Q: The target is a phosphoglycerate mutase family protein from Paenibacillus.

Target sequence: MKIGLVRHFKVAYEPNHRWMTSEQFNQWVERYDLSDICVSAFLDGDVKWDVCLCSDLYRAAKTAEIIYKGPVIKTAQLREIGMSWTSQSKLRLHYYVWQMMARLAWYFSHPSQEESRRETVLRARQFIDRIEETYHQSNVLIVSHGAFMKCLTQELLRRGYKGKRPYKPENGKLYAYVKTN

Starting minibinder sequence: MTLEEFDARRNSILYDLFTEGSDEGVDSAVDRGRELLDQDEEEGTDEPFILADILSYVLITVDNP

In silico complex, binder last:
């Protein structure tokens, strides 16, 4: 079987004010999740994809509908690692700083984030288990998100799949993985 | 590049991202991070994946989550 990973197309949304309180940052995340994507060219190679699964977040689902001809299966298992702040702060920080702090907190499993890194790794493993069990003789296209895709890629390589491990997967680019055996 | 050089550049980039007070300074730190990962792509360091991991998760997130 072949597994293809695609990071959703870039979201067409920039904030008017880049320096935010934690509440304003959380509101920006909500608006980002509702925003449309910038469609770009998709080069799928010569692989026939038998099934497509995607994250149920709009940016990923819309990307999947554009690049895959056929029914797309949406699942919350493919969502991006969450990013929010329940603690109120009136400090105005650059929204990249809020994003960086959320990702660092996640990486070190700090309780400020709803999902720990261990939970994210388990979610990636459970998803690949589902794919291998359900679609073991199919070519599976998966549309997900940048950070979660790194966890998926690490799990595929751990299982003996062959493919690239980019530091930063490009939006709309296909990354193919093939298991020898 | 060496493991020590990668570590020093990664830590400097993250520190600057944390402490910058301007849009231009933040954008510069992000650009330097992208350049570091591009230079290190495909085994540019002795242990590139472990050390690049934190920086790559940060830069993926700020680029377009």
């Amino acid at each position: 079987m072949k597994i293809g990973l695609v990071r959703h197309f870039k979201v067409a949304y920039e904030p008017n004010h880049r320096w935010m309180t934690s509440e304003q940052f959380n509101q920006w995340v909500e608006r980002y999740d509702l925003s449309d994507i910038c469609v770009s060219a998709f080069l799928d190679g010569d692989v026939k994809w038998d099934v497509c699964l995607c994250s149920d977040l709009y940016r990923a689902a819309k990307t999947a509908e554009i690049i895959y001809k056929g029914p797309v299966i949406k699942t919350a298992q493919l969502r991006e690692i969450g990013m929010s702040w329940t603690s109120q702060s009136k400090l105005r920080l650059h929204y990249y700083v809020w994003q960086m702090m959320a990702r660092l907190a996640w990486y070190f499993s700090h309780p400020s984030q709803e999902e720990s890194r261990r939970e994210t790794v388990l979610r990636a493993r459970q998803f690949i288990d589902r794919i291998e069990e359900t679609y073991h003789q199919s070519n599976v296209l998966i549309v997900s998100h940048g950070a979660f895709m790194k966890c998926l890629t690490q799990e595929l390589l751990r299982r003996g799949y062959k493919g690239k491990r980019p530091y930063k997967p490009e939006n709309g680019k296909l990354y193919a993985y093939v298991k020898t055996n | 590049m060496t493991l020590e050089e990668f570590d020093a550049r990664r830590n400097s980039i993250l520190y600057d991202l944390f402490t910058e007070g301007s849009d231009e300074g933040v954008d510069s730190a992000v650009d330097r991070g992208r350049e570091l990962l591009d230079q290190d792509e495909e085994e540019g360091t002795d242990e590139p994946f472990i050390l690049a991991d934190i920086l790559s998760y940060v830069l993926i997130t700020v680029d377009n989550p």

All structures, and all verdicts on whether binding rises, falls or holds, are computed rather than measured.

The first design makes the substitution I54W in the binder's third helix, where isoleucine rests against the target's Tyr107. What happens?

A: The predicted stability of the complex is about the same, so the starting binder remains the parent sequence, the best so far and the basis for comparison. Tryptophan keeps the target's Tyr107 and reaches its Leu104 and Phe108. The binder's Tyr57 and Ile60 lose packing with the target's Arg103 and Lys150, which may offset the gain.

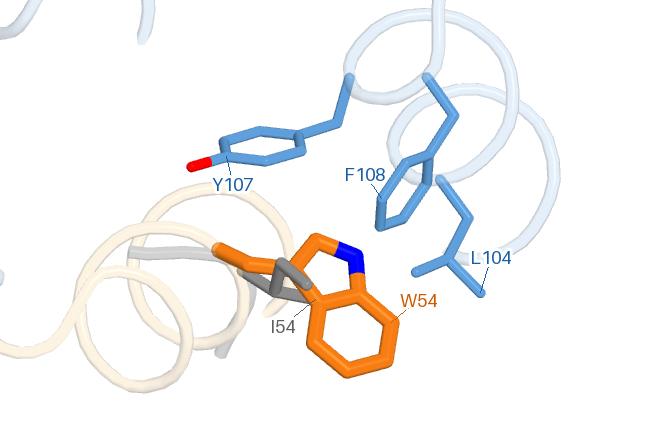
I54W, with the old side chain in gray, the new one in orange, and the target's Leu104, Tyr107 and Phe108 in blue. Only one of the repeated predictions is pictured each time, with dashes for its possible hydrogen bonds; the text follows the consensus of the predictions, so the two can differ.

Q: The binder's Asp23, in helix 2, touches the target's Arg18 and hydrogen-bonds to its Trp19. Asp53, in helix 3, hydrogen-bonds to the target's Tyr107 and forms a salt bridge with its Lys150. What about D23E with D53A?

A: The pair is predicted to destabilize the complex greatly, and no reliable bound arrangement emerges. Glutamate may place its charge too far out, and alanine cannot make aspartate's polar bonds, but their effects cannot be separated.

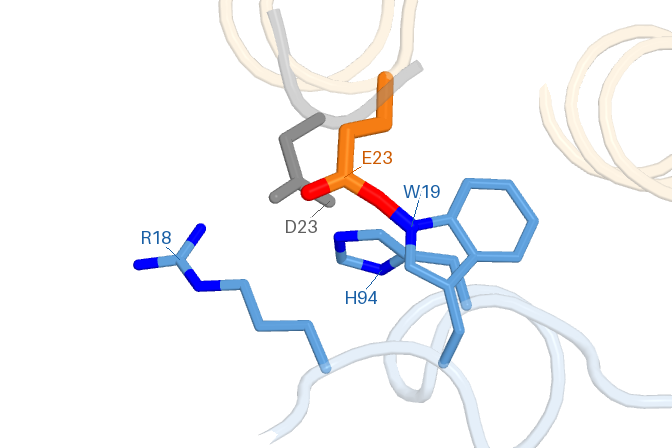
D23E beside the target's Arg18, Trp19 and His94.

Q: How do L59Y and P65W fare? The binder's Leu59, in helix 3, only grazes the target's Lys168. Its terminal Pro65 lies against the target's Tyr32 and Met83, with backbone hydrogen bonds to His8 and Arg59 there.

A: They are predicted to destabilize the complex. Tyr59 meets the target's Met100, and Trp65 adds packing with its Val29, Arg59 and Glu80, but the binder's Asp53 loses its salt bridge. Accommodating two large rings may cost more than the added contact repays.

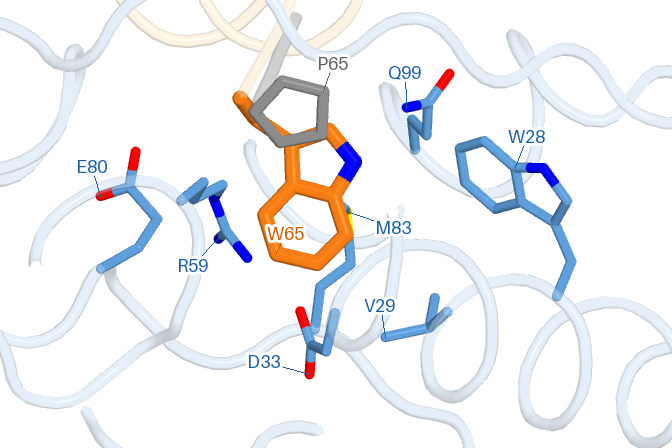
P65W among target residues including Val29, Arg59, Glu80 and Met83.

Q: Ser22, in the loop between the binder's first two helices, brushes the target's Trp19. What does S22L do?

A: Destabilization is predicted. Leucine finds no lasting partner, the binder's Phe18 loses the target's Met100 and Met101, and its Asp23 stops packing with the target's Arg18. A bulky hydrophobic residue may reshape this loop and displace its neighbors.

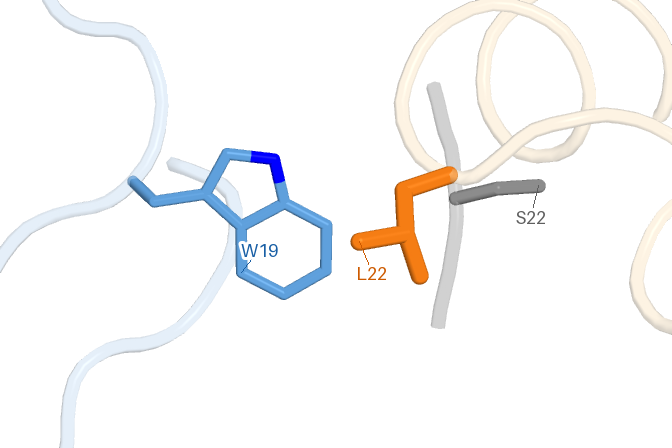
S22L near the target's Trp19.

Q: And G21V? This glycine in the same binder loop also has only marginal contact with the target's Trp19.

A: Valine is predicted to destabilize the complex. It still hardly reaches Trp19, while distant contacts shift: the binder's Phe18 gains the target's Val97, for instance, but its Tyr57 loses the target's Arg103. The turn may need backbone angles that suit glycine better than a branched residue.

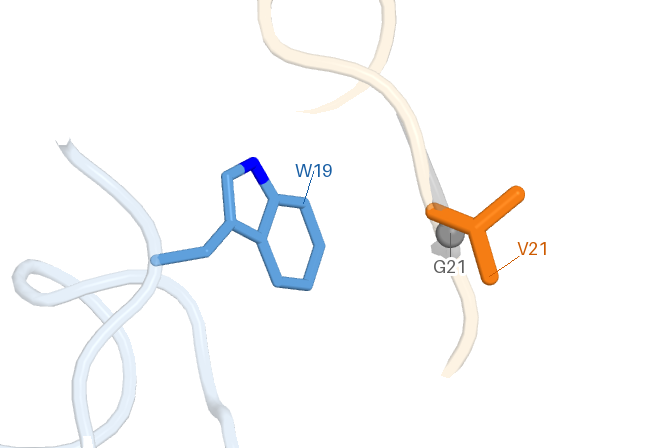
G21V alongside the target's Trp19.

Q: What if D23Y alone replaces the binder aspartate that contacts the target's Arg18 and Trp19?

A: The prediction is severe destabilization, with no dependable placement of the binder. This isolates position 23 and suggests that a short, acidic hydrogen-bond acceptor suits the arginine and tryptophan much better than a large ring does.

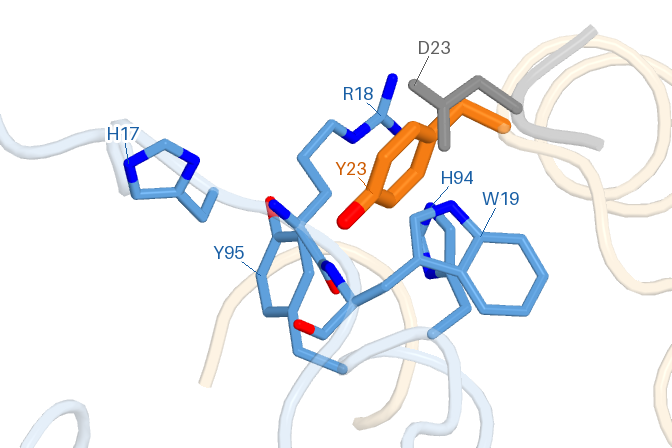
D23Y laid onto the earlier design's pose, near the target's Arg18, Trp19 and His94.

Q: The binder's loop residue Glu20 skims the target's Trp19. How does E20I turn out?

A: It is predicted to destabilize the complex sharply. The bound geometry is too uncertain for contacts to explain why. One possibility is that isoleucine, which branches next to the backbone, strains the turn.

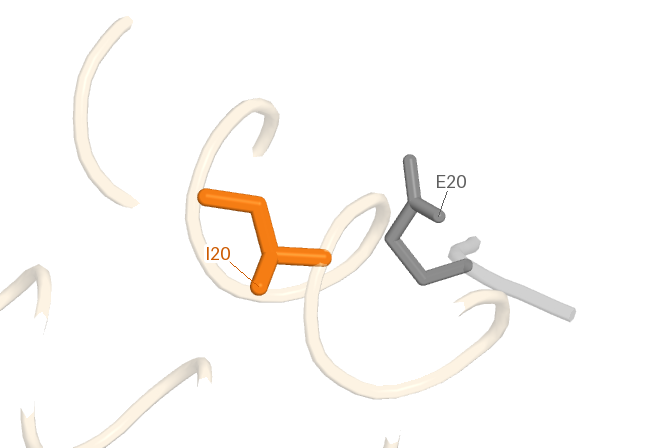
E20I laid onto the earlier design's pose, with no target residue close enough to draw.

Q: Val62, near the end of the binder's third helix, sits against the target's Tyr96 and Gln99. What comes of V62Y?

A: This substitution is predicted to destabilize the complex. Tyrosine keeps both partners and hydrogen-bonds to the backbone of the target's Tyr96. However, the binder's Asp53 loses its bond to the target's Tyr107, and its Tyr57 loses the target's Arg103, so the ring may shift the helix.

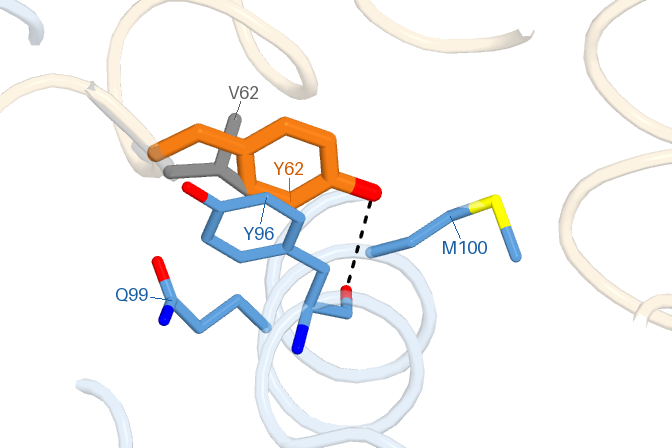
V62Y with the target's Tyr96, Gln99 and Met100.

Q: The next design combines V30I and D53I. The binder's Val30, in helix 2, touches the target's Tyr96, and its Asp53 bonds to the target's Tyr107 and Lys150. What is the result?

A: A large destabilization is predicted, and the binder has no trustworthy position. Isoleucine cannot replace the polar bonds of Asp53, and added bulk at position 30 could crowd the target's Tyr96. Either or both may be responsible.

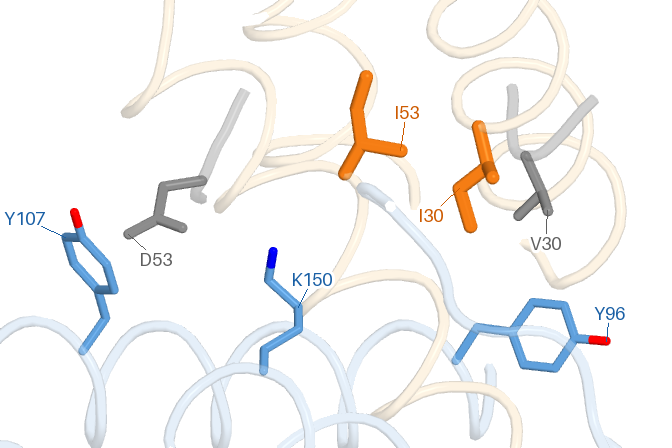
D53I and V30I laid onto the earlier design's pose, with the target's Tyr96, Tyr107 and Lys150.

Q: What about E20M with V26S? The binder's Glu20 lightly touches the target's Trp19, while its Val26, in helix 2, nestles against the target's His94 and Tyr96.

A: Together they are predicted to destabilize the complex heavily, leaving the new contacts uncertain. Serine probably covers those rings less well than valine, and methionine may disturb the loop, though neither is tested alone.

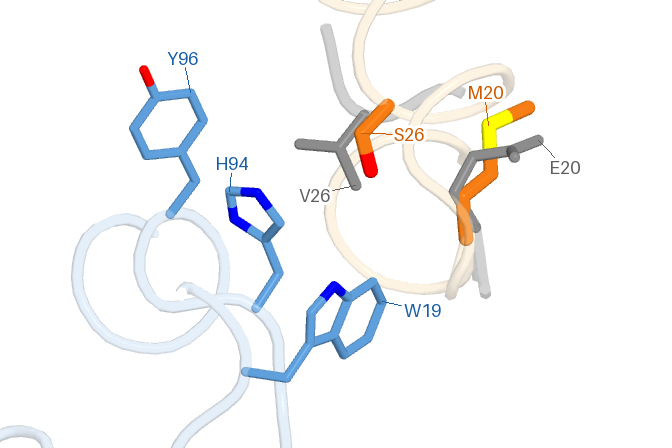
V26S and E20M laid onto the earlier design's pose, with the target's Trp19, His94 and Tyr96.

Q: And D23L with I54T, where the binder's Asp23 meets the target's Arg18 and Trp19, and its Ile54 meets the target's Tyr107?

A: The complex is predicted to be strongly destabilized, with no clear binding mode. Leucine removes a charge and a hydrogen-bond acceptor, while threonine makes a hydrophobic contact more polar. The result fits a need for aspartate at position 23, although threonine may contribute.

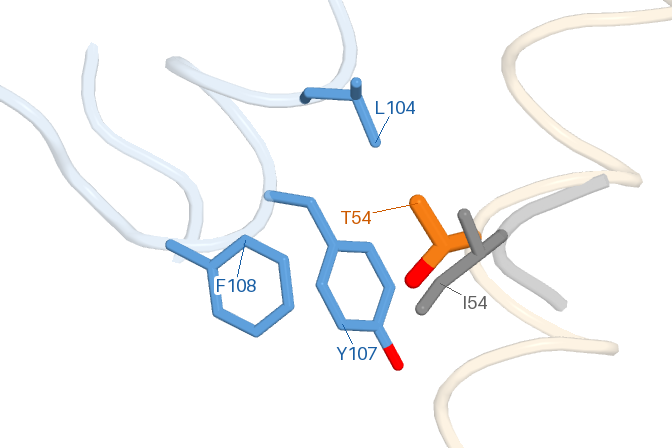
I54T facing the target's Leu104, Tyr107 and Phe108.

Q: Phe49, in the loop before the binder's third helix, leans on the target's Arg165. What does F49W change?

A: Predicted stability is essentially unchanged, and the substitution is not kept. Tryptophan lies against the target's Tyr167 instead. The binder's Asp53 loses its salt bridge, while its Ile60 and Asp63 gain contacts with the target's Arg7, in what looks like an even trade.

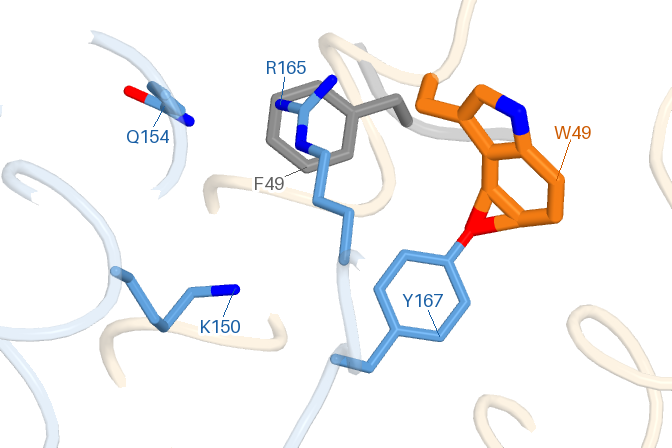
F49W amid the target's Lys150, Gln154, Arg165 and Tyr167.

Q: The binder's Val58, in helix 3, contacts the target's Met100 and Leu104. How does V58Y do?

A: It is predicted to stabilize the complex, and this design becomes the parent sequence. Tyrosine fits against the target's Tyr96, Gln99 and Met100 and hydrogen-bonds to the Tyr96 backbone. A ring that covers this target helix and anchors its hydroxyl apparently outweighs the losses, which include the bond from the binder's Asp53 to the target's Tyr107.

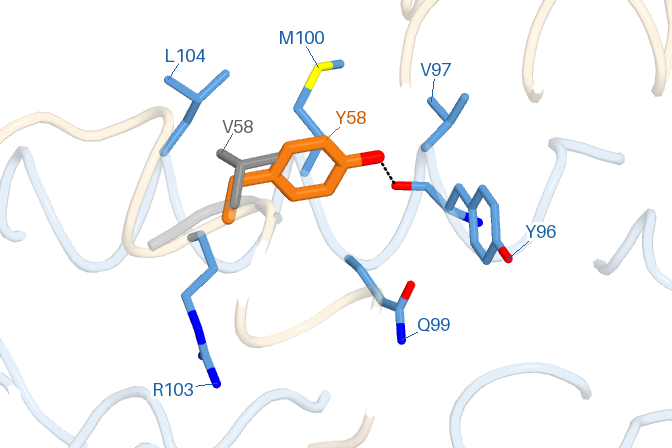
V58Y with target residues including Tyr96, Gln99, Met100 and Leu104.

Q: On that parent sequence, what about E20A, at the binder glutamate that grazes the target's Trp19?

A: Stabilization is predicted, so E20A joins V58Y in the parent sequence. Alanine has the same faint contact, and the other contacts offer no explanation. Given the result with isoleucine, a small side chain may suit the local backbone.

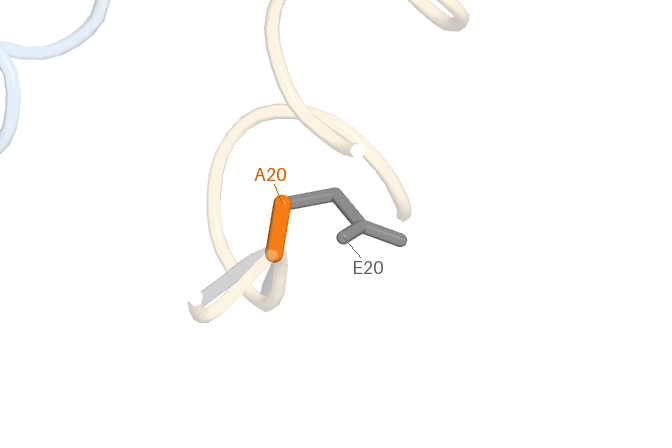
E20A, with no target residue near enough to show.

Q: The binder's Ile54 now touches the target's Leu104 and Tyr107, and its Val62 touches the target's Tyr96. What follows from I54M with V62A?

A: This design is predicted to destabilize the complex greatly. Methionine keeps both partners and adds the target's Phe108, but alanine scarcely reaches the target's Tyr96 and Gln99. Lost packing at position 62 is a plausible cause, though the pairing leaves that unproven.

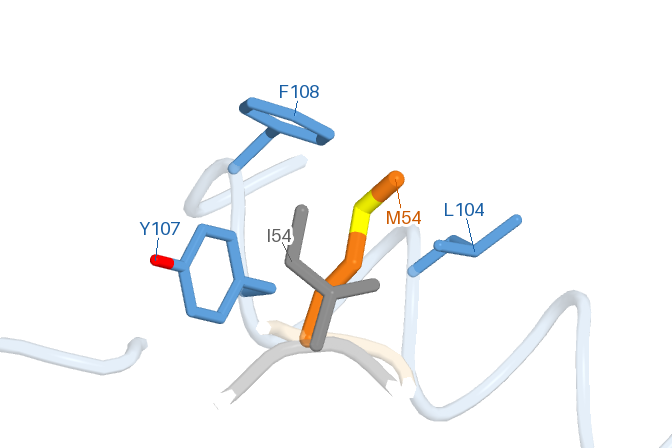
I54M next to the target's Leu104, Tyr107 and Phe108.

Q: Asp27, in the binder's second helix, forms a salt bridge with the target's Arg18. What is the effect of D27L?

A: The complex is predicted to be about as stable as before, so the parent sequence keeps aspartate. Leucine settles against the target's Tyr96, which may compensate for the missing salt bridge and for reduced packing around the target's Arg18 and Trp19.

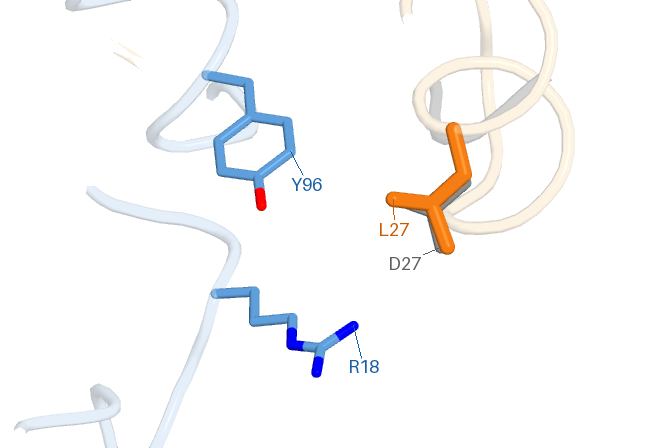
D27L with the target's Arg18 and Tyr96.

Q: Neither Arg10, in the binder's first helix, nor Leu51, in its third, has a persistent target contact. What happens with R10F and L51A?

A: The pair is predicted to stabilize the complex, and both enter the parent sequence. Neither new residue holds a target contact, but the binder's Ile50 now meets the target's Tyr107, its Asp53 regains the hydrogen bond to that residue, and its Asp40 again lies against the target's Tyr167. Altered packing within the binder may seat it better, though neither substitution can be credited alone.

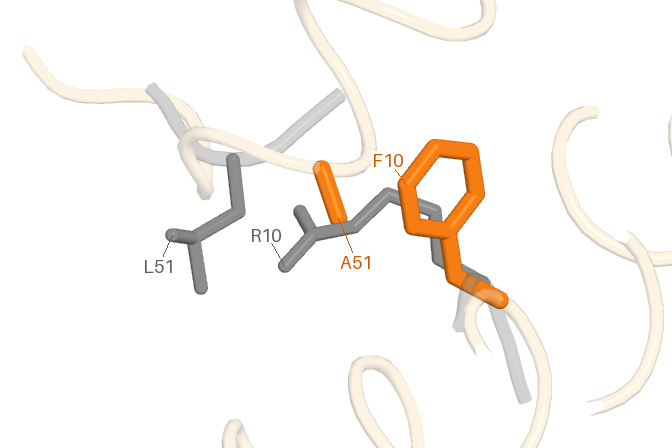
L51A and R10F, with no target residue close enough to appear.

Q: What about I50V with I54V? Both binder isoleucines, in helix 3, touch the target's Tyr107, and Ile54 now also meets its Leu104 and Phe108.

A: No appreciable change in stability is predicted, and the parent sequence stands. Val50 touches the target's Tyr107 and Phe108, while Val54 keeps its Leu104 and Tyr107. The same hydrophobic patch stays covered, which probably explains the tolerance.

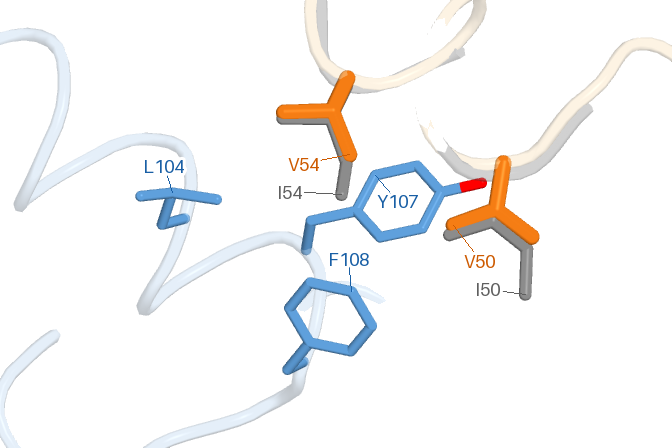
I54V and I50V beside the target's Leu104, Tyr107 and Phe108.

Q: Which design ranks best overall?

A: The one carrying R10F, E20A, L51A and V58Y, which together are predicted to stabilize the complex greatly relative to the start.

Its sequence is: MTLEEFDARFNSILYDLFTAGSDEGVDSAVDRGRELLDQDEEEGTDEPFIAADILSYYLITVDNP

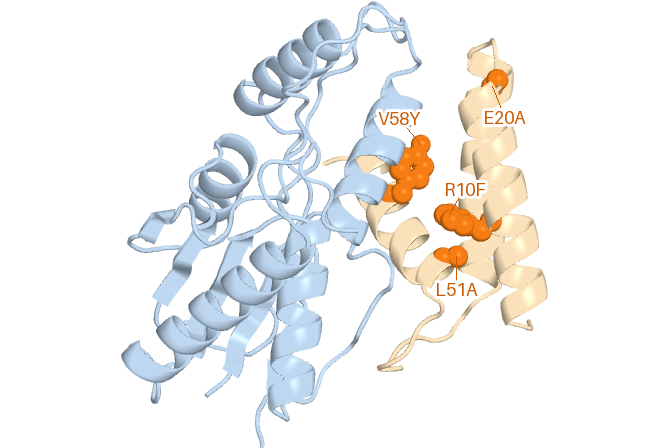
The whole final complex, with the target in pale blue, the binder in pale orange, and side chains that differ from the start as orange spheres.

Q: What does this target want from a binder?

A: The predictions favor an interface centered on the binder's third helix. Tyrosine at position 58 offers both a ring and a hydrogen bond around the target's Tyr96. The binder's Tyr57, Ile60 and Thr61 pack extensively, and its Asp63 and Asn64 add polar bonds, although none of these five is varied. Valine suits binder position 62, while position 54 tolerates hydrophobic side chains of different sizes against the target's Leu104 and Tyr107.

Elsewhere on the binder, they favor aspartate at 23, facing the target's Arg18 and Trp19, and small residues at 20 to 22. The binder's Val26, Val30 and Asp53 look worth keeping, as do Phe10 and Ala51 together, though that evidence comes only from paired substitutions.

They disfavor bulky or branched hydrophobic residues in the binder's 20 to 22 loop, replacing its Asp23, tyrosine at 62, and large rings at 59 and 65 together. Extra contact at one position often comes with losses at another, so it is not enough to predict a more stable complex.